The target was a cupin type-2 domain-containing protein from an archaeon, possibly a single domain of a longer chain. Its site consisted mostly of β-strands with a few adjoining loops, and it mixed hydrophobic and charged side chains. The binder was a nanobody, numbered here sequentially along its chain rather than by an antibody scheme. All structures and binding effects are computed estimates that experiments would have to confirm.

Target sequence: MRISRLDEVGFEDFVERGSRSASRKTLVMEKFFRLRYYSLEPGGQTPFDIHDYEHVVVVVKGRGSIISREDEAPRIYHVAEGDVIHIGPRDPHQFVNTGNTPFEFLCFSTSSELYVGKVQEALGGKT

Starting nanobody: QVQLQESGGGLVQAGGSLRLSCAASGRTSSLASMGWFRQAPGTEREFVAAILVNVGNTYYADSVKGRFTISIDKAKNTVYLQMNSLKPEDTAVYYCAASRFGSLTNDPDYWGQGTQVTVSS

Backbone model:
């Protein structure tokens, strides 16, 4: 059993193509899942991502927007403190701080190891 | 608490241009997004374009991408839709929309009354 305090884990700059004014901290990193905490300054954003693994997101502070795409069309959702968001497999998503205060959210993610395991299980079951 | 007023609609020939305006009034300070929808007779209202008010990011339906441009004058709380290379298929009532919460693209918080755009061949 491991116990840590959220406010004692430091932020690191989150620098990837398509990010802006974003930082994060990794709270839990396991083989099949991880838990991260993100902070976006006003106008900050995450990359626009599509992947097989999933997210469950809880907005902890402030407000922002989630940009997605469905049926060849953009989808724009506005979220605020207390909202819970499920981002399923292959759901396109980008978080944007459309407010004027920090936009902070807790992000639970399945890991790539979960989906590698499912692919290997499917291939093994077919051989 | 938010009123949206469209203007700039009218009759234009195919290949022509038109600029729509949408002025927001009332309690506008917490708006997250503004955008445009359109509805032709016998069809459902469809998304056209959107802008994130404080950030300036823009989004377009595939059918108008490259021809239409959304912009905002934040000081005036006014959103514009520049429509170029107009086609008869663009004929519709154009509605301004805005959201503070939820989904602009699915269920906007506020609607304007609409302005007619007619593109003749």
């Amino acid at each position: 059993m491991r116990i840590s305090r959220l406010d004692e884990v430091g932020f690191e700059d989150f620098v990837e193509r398509g990010s802006r004014s974003a930082s994060r901290k990794t709270l839990v990193m396991e083989k099949f899942f991880r838990l991260r905490y993100y902070s976006l300054e006003p106008g900050g954003q995450t990359p626009f991502d599509i992947h097989d693994y999933e997210h469950v997101v809880v907005v902890v502070k402030g407000r922002g927007s989630i940009i997605s795409r469905e049926d060849e069309a953009p989808r724009i959702y506005h979220v605020a403190e207390g909202d819970v968001i499920h981002i399923g497999p292959r759901d396109p998503h980008q978080f944007v701080n459309t407010g004027n205060t920090p936009f902070e959210f807790l992000c639970f993610s399945t890991s790539s190891e979960l989906y590698v395991g499912k692919v290997q299980e499917a291939l093994g079951g077919k051989t | 608490q938010v009123q949206l007023q469209e203007s700039g609609g009218g009759l234009v020939q195919a290949g022509g241009s038109l600029r729509l305006s949408c002025a927001a009034s009332g309690r506008t300070s917490s708006l997250a997004s503004m955008g445009w929808f359109r509805q032709a007779p016998g069809t459902e209202r469809e998304f056209v374009a959107a802008i994130l008010v404080n950030v300036g990011n823009t989004y377009y339906a595939d059918s108008v991408k490259g021809r239409f441009t959304i912009s905002i004058d934040k000081a005036k709380n006014t959103v514009y839709l520049q429509m170029n290379s107009l086609k008869p298929e663009d004929t519709a009532v154009y509605y301004c929309a805005a959201s503070r919460f939820g989904s602009l693209t699915n269920d906007p918080d506020y609607w304007g009354q609409g302005t007619q755009v007619t593109v003749s061949s």

In the starting model, the nanobody's CDR3 ran along the target strand from R75 to H78. CDR1 met target H78, CDR2 covered a patch including I67, I76 and V96, and framework D62 formed a salt bridge with target R69. Each trial made one substitution in the incumbent, the best design so far, and was compared with it.

Trial 1, G102L in CDR3, made the nanobody much less likely to bind, by the model. The glycine had formed a backbone-to-backbone hydrogen bond with target H78, whereas the leucine variant could not be placed reliably. So close an approach of two backbones probably left little room for a side chain.

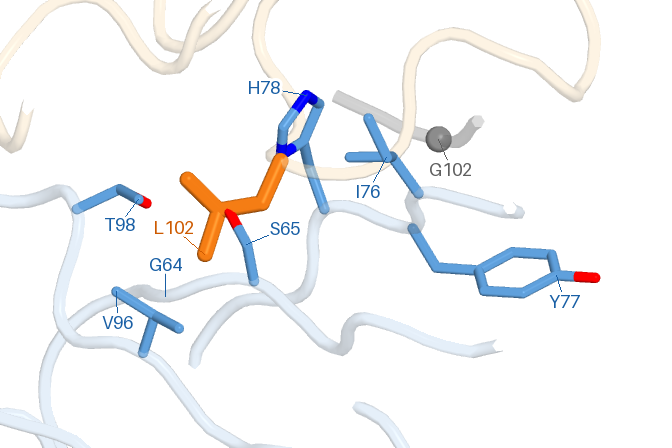
G102L overlaid on the incumbent's pose near target I76, Y77 and H78, with the old side chain gray, the new one orange and target residues blue. Throughout, dashed lines are the polar contacts of just the one model drawn; some don't hold up in repeat predictions, and the text doesn't count them.

In trial 2, Y59G in CDR2 left predicted binding far less likely. The tyrosine had rested against target I67, P74 and I76, and no dependable pose emerged without it. Glycine presumably left that hydrophobic patch uncovered.

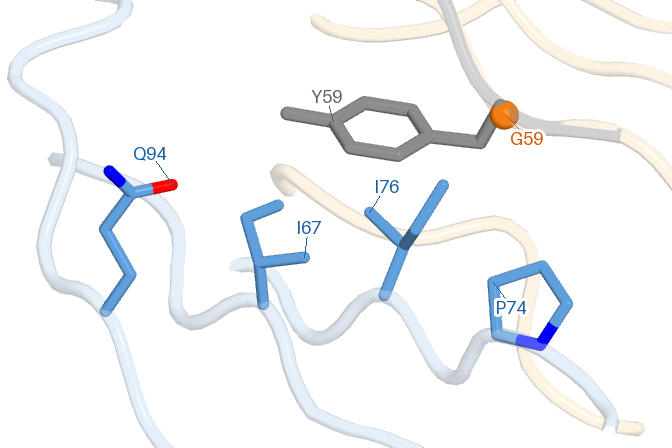
Y59G overlaid on the incumbent's pose, with target I67, P74 and I76.

Trial 3 tested N57S, also in CDR2, and the model judged binding much less likely. The asparagine had only grazed target R20, Q45 and V96, yet the serine variant had no convincing placement. Such light contacts did not explain so large a loss.

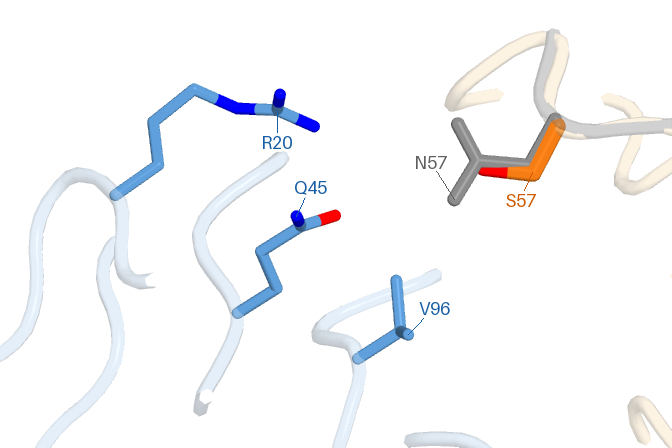
N57S overlaid on the incumbent's pose, with target R20, Q45 and V96.

With N57D in trial 4, the nanobody was again far less likely to bind, by the model. Aspartate is close to asparagine in shape and might have complemented target R20, but the complex became uncertain, for reasons the contacts did not reveal.

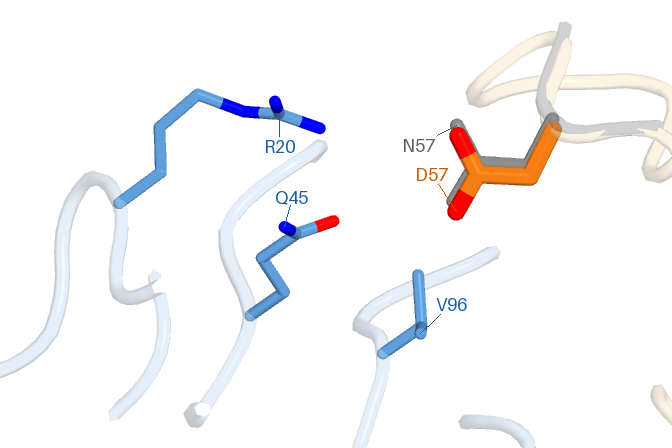
N57D overlaid on the incumbent's pose, with target R20, Q45 and V96.

Trial 5, S103A in CDR3, sharply lowered the predicted likelihood of binding. The serine had hydrogen-bonded to the backbone of target I76 and leaned against Y77, while the alanine variant lacked a reliable pose. The missing hydroxyl may have mattered in this version of the loop.

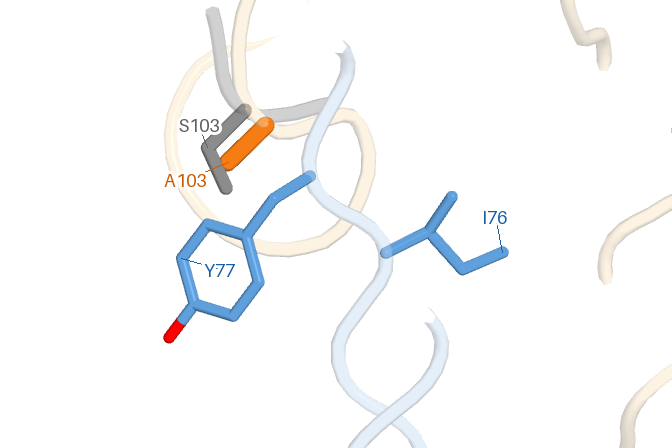
S103A beside target I76 and Y77.

In trial 6, R100S in CDR3 made the nanobody more likely to bind, by the model, and it became the incumbent. The arginine had made a backbone hydrogen bond to target R63, whereas the serine only brushed R63 and H78. Removing a long, positive side chain from beside a target arginine plausibly outweighed the lost bond.

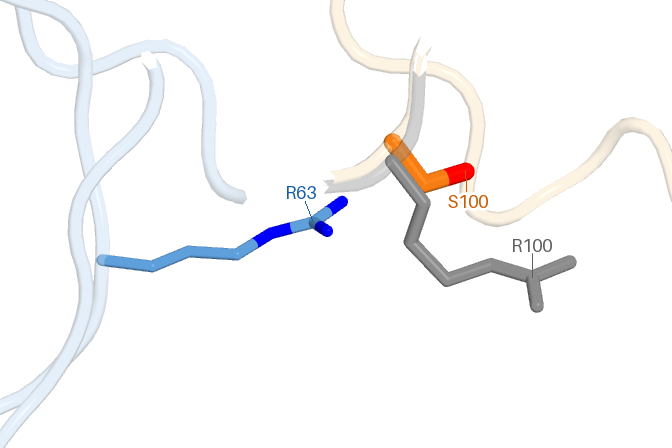
R100S beside target R63.

L104E, the CDR3 substitution of trial 7, left the design about as likely to bind in the model and was not kept. The leucine's backbone hydrogen bond with target I76 gave way to a salt bridge with R75 and contact with Y77. Binder F47, L52 and F101 gained contacts, but V55 lost target V96, and S103 lost both its bond to I76 and its contact with Y77. Gains and losses apparently cancelled.

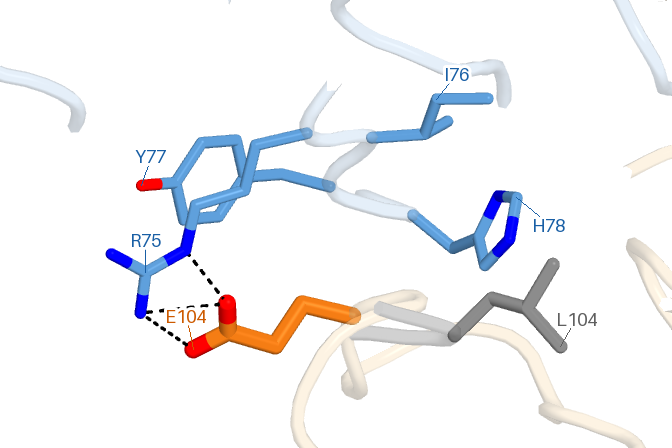
L104E with target R75, I76, Y77 and H78.

Trial 8 introduced N106Q in CDR3, which raised the predicted likelihood of binding and was carried forward. The asparagine had scarcely reached target R75 and Y77. Glutamine, longer by one methylene, lay against R75 and hydrogen-bonded to it. That reach probably explained the gain, although binder D62 lost a backbone hydrogen bond with target E72.

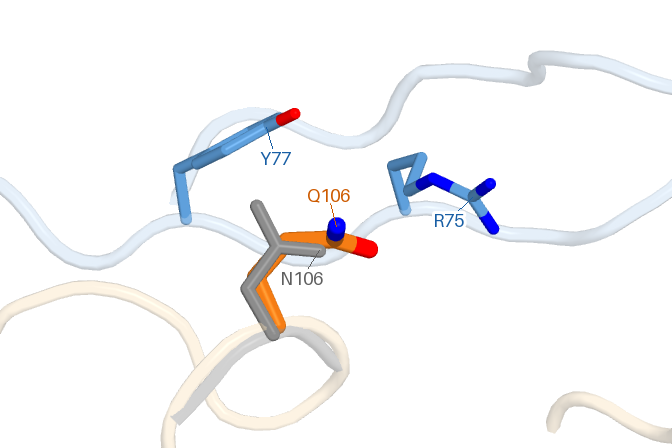
N106Q with target R75 and Y77.

After G102N in trial 9, the model found binding much less likely. The glycine had still been paired with the backbone of target H78, and the asparagine variant could not be docked with confidence. Since polar and hydrophobic replacements had fared alike, space or backbone geometry seemed the constraint.

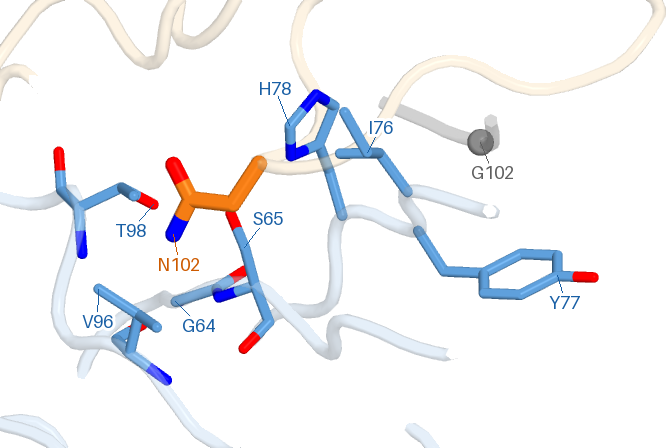
G102N overlaid on the incumbent's pose, with target I76, Y77 and H78.

Trial 10, F101Y in CDR3, gave a design more likely to bind, by the model, and it took over as incumbent. The phenylalanine had only skimmed target H78. The tyrosine settled against V79, A80 and D83 and hydrogen-bonded to D83, suggesting that its hydroxyl anchored the ring. Binder L104 gained packing with target I76, while S103 lost its hydrogen bond to that residue's backbone, so this bond was evidently dispensable here.

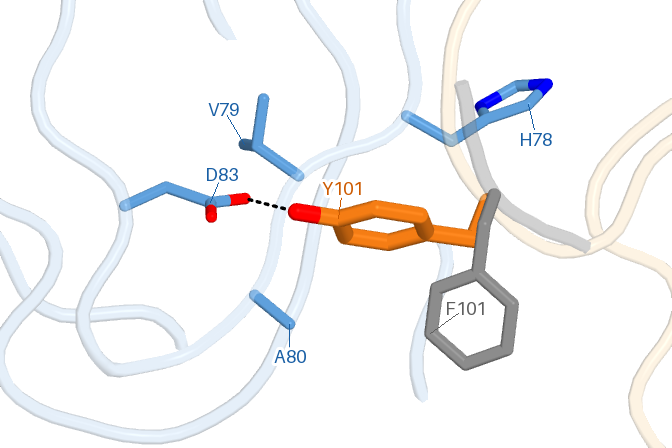
F101Y with target H78, V79, A80 and D83.

In trial 11, S33V in CDR1 made binding far less likely in the model. The serine had hydrogen-bonded to target H78, and the valine variant had no trustworthy pose. Valine's branched side chain cannot make that bond and may also have crowded the histidine.

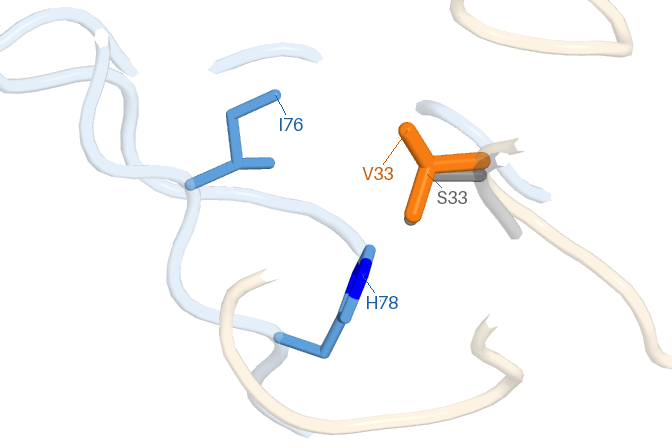
S33V beside target I76 and H78.

The S103Y variant of trial 12 was less likely to bind, by the model. Both serine and tyrosine lay against target Y77, so the ring brought no new partner. The contacts did not explain the decline, though together with the alanine result it suggested a preference for a small polar residue.

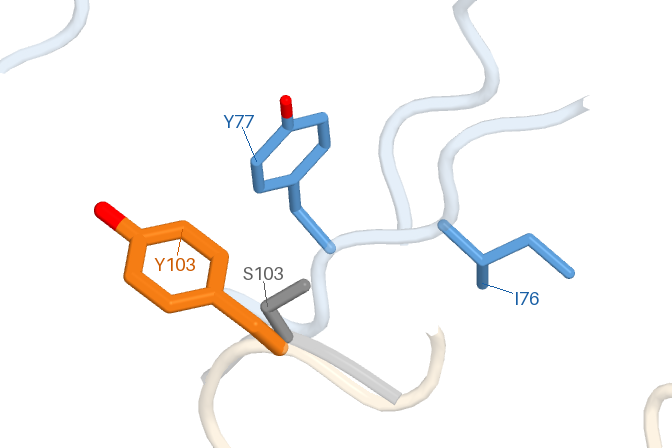
S103Y beside target I76 and Y77.

Trial 13 placed L52N in CDR2, and predicted binding became much less likely. The leucine had nestled against target V96 and T98, while the asparagine variant found no reliable placement. An amide was probably a poor match for this largely nonpolar surface.

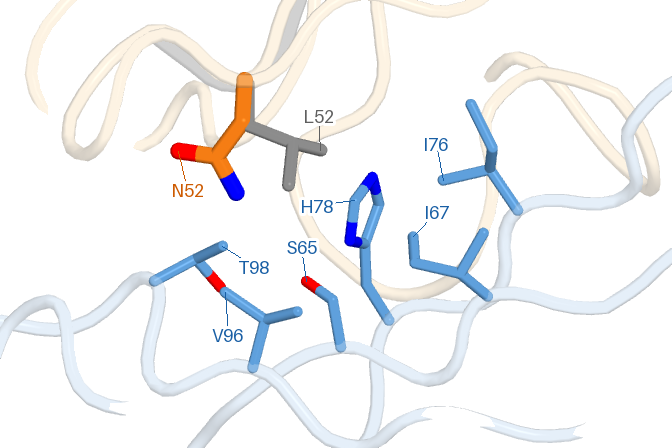
L52N overlaid on the incumbent's pose, with target I67, I76, V96 and T98.

With S30N in CDR1, trial 14 left the modelled likelihood of binding essentially unchanged, and the incumbent stayed. Both residues made only glancing contact with target R63, as befits a position at the rim of the interface.

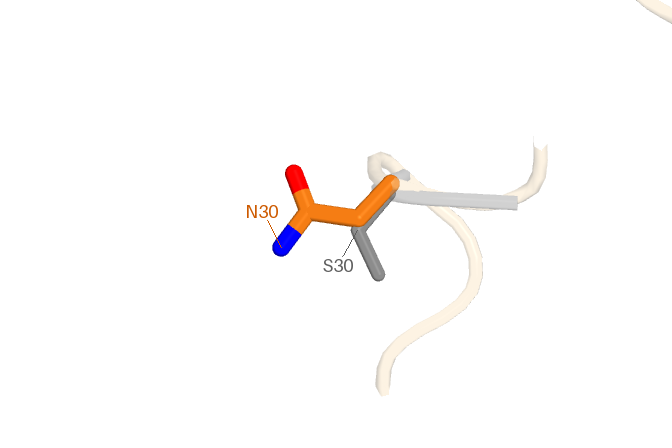
S30N, with no target residue close enough to be drawn.

Y59Q in trial 15 made the nanobody far less likely to bind, by the model. The tyrosine had covered target I67, P74 and I76, and with glutamine the pose became uncertain. A flexible polar chain apparently could not stand in for the ring.

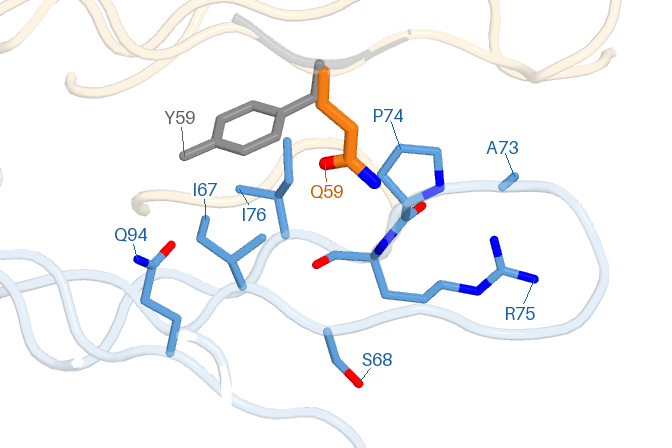
Y59Q overlaid on the incumbent's pose, with target I67, P74 and I76.

Trial 16 repeated N57S, and this time the design was about as likely to bind as the incumbent, by the model, so it was not adopted. The asparagine by then hydrogen-bonded to target Q45, whereas the serine held no lasting contact. Binder L52, V55 and D62 also lost contacts with target V96, G43 and E72, respectively. The contrast with trial 3 suggested that the improved CDR3 made this position less critical.

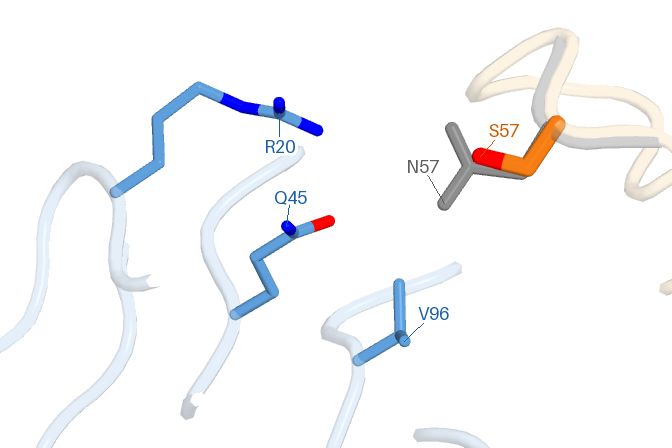
N57S with target R20, Q45 and V96.

In trial 17, Y59L left predicted binding less likely. Leucine touched the same target residues as tyrosine, I67, P74 and I76, but binder V55 lost contact with G43 and V96, and S100 lost a backbone hydrogen bond to R63 that had re-formed in the incumbent. The decline was milder than with glycine or glutamine, suggesting that hydrophobic bulk did part of the job and the aromatic ring did it better.

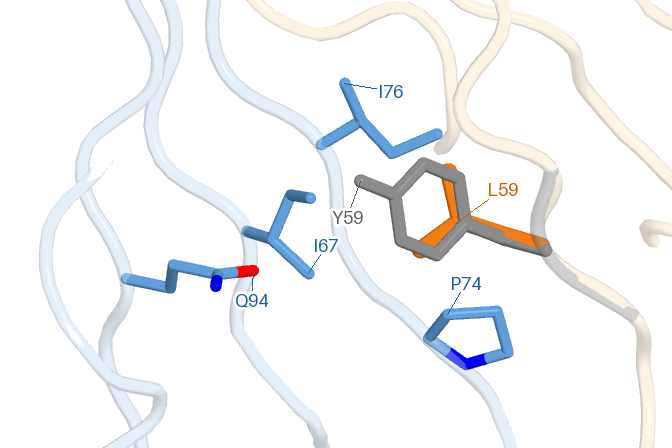
Y59L with target I67, P74 and I76.

The best design overall was the one from trial 10, carrying R100S, F101Y and N106Q, all in CDR3. Its predicted interface was confident, and by the model it was much more likely to bind than the starting nanobody.

Final nanobody: QVQLQESGGGLVQAGGSLRLSCAASGRTSSLASMGWFRQAPGTEREFVAAILVNVGNTYYADSVKGRFTISIDKAKNTVYLQMNSLKPEDTAVYYCAASSYGSLTQDPDYWGQGTQVTVSS

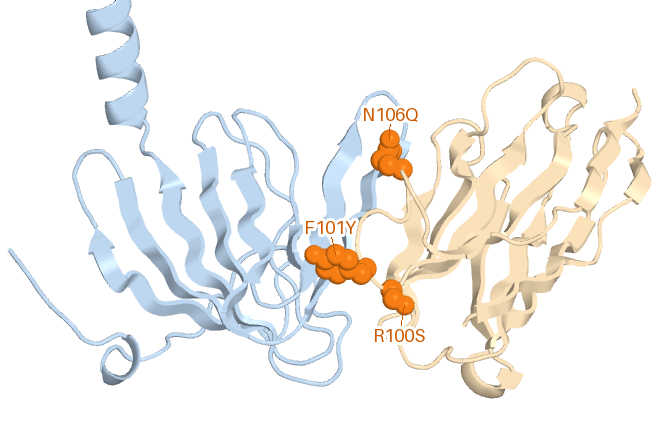
The whole final complex, with the target pale blue, the binder pale orange and the side chains that differ from the start as orange spheres.

The predictions favored a binder whose CDR3 paired with the target strand at I76 and H78, through the backbones of L104 and a glycine at 102. Around that pairing, they preferred serine to arginine at binder position 100 near target R63, a tyrosine at 101 to reach target D83, a small polar residue at 103, and a glutamine at 106 long enough to meet target R75. Elsewhere they favored the hydroxyl of binder S33 for target H78, hydrophobic L52 against target V96 and T98, and aromatic Y59 over target I67, P74 and I76. Asparagine was the safest choice tried at binder position 57, while position 30 tolerated a change. The substitutions to avoid, by the model, were those that added a side chain at 102, replaced the serines at 33 or 103, or made the hydrophobic contacts at 52 and 59 smaller or more polar.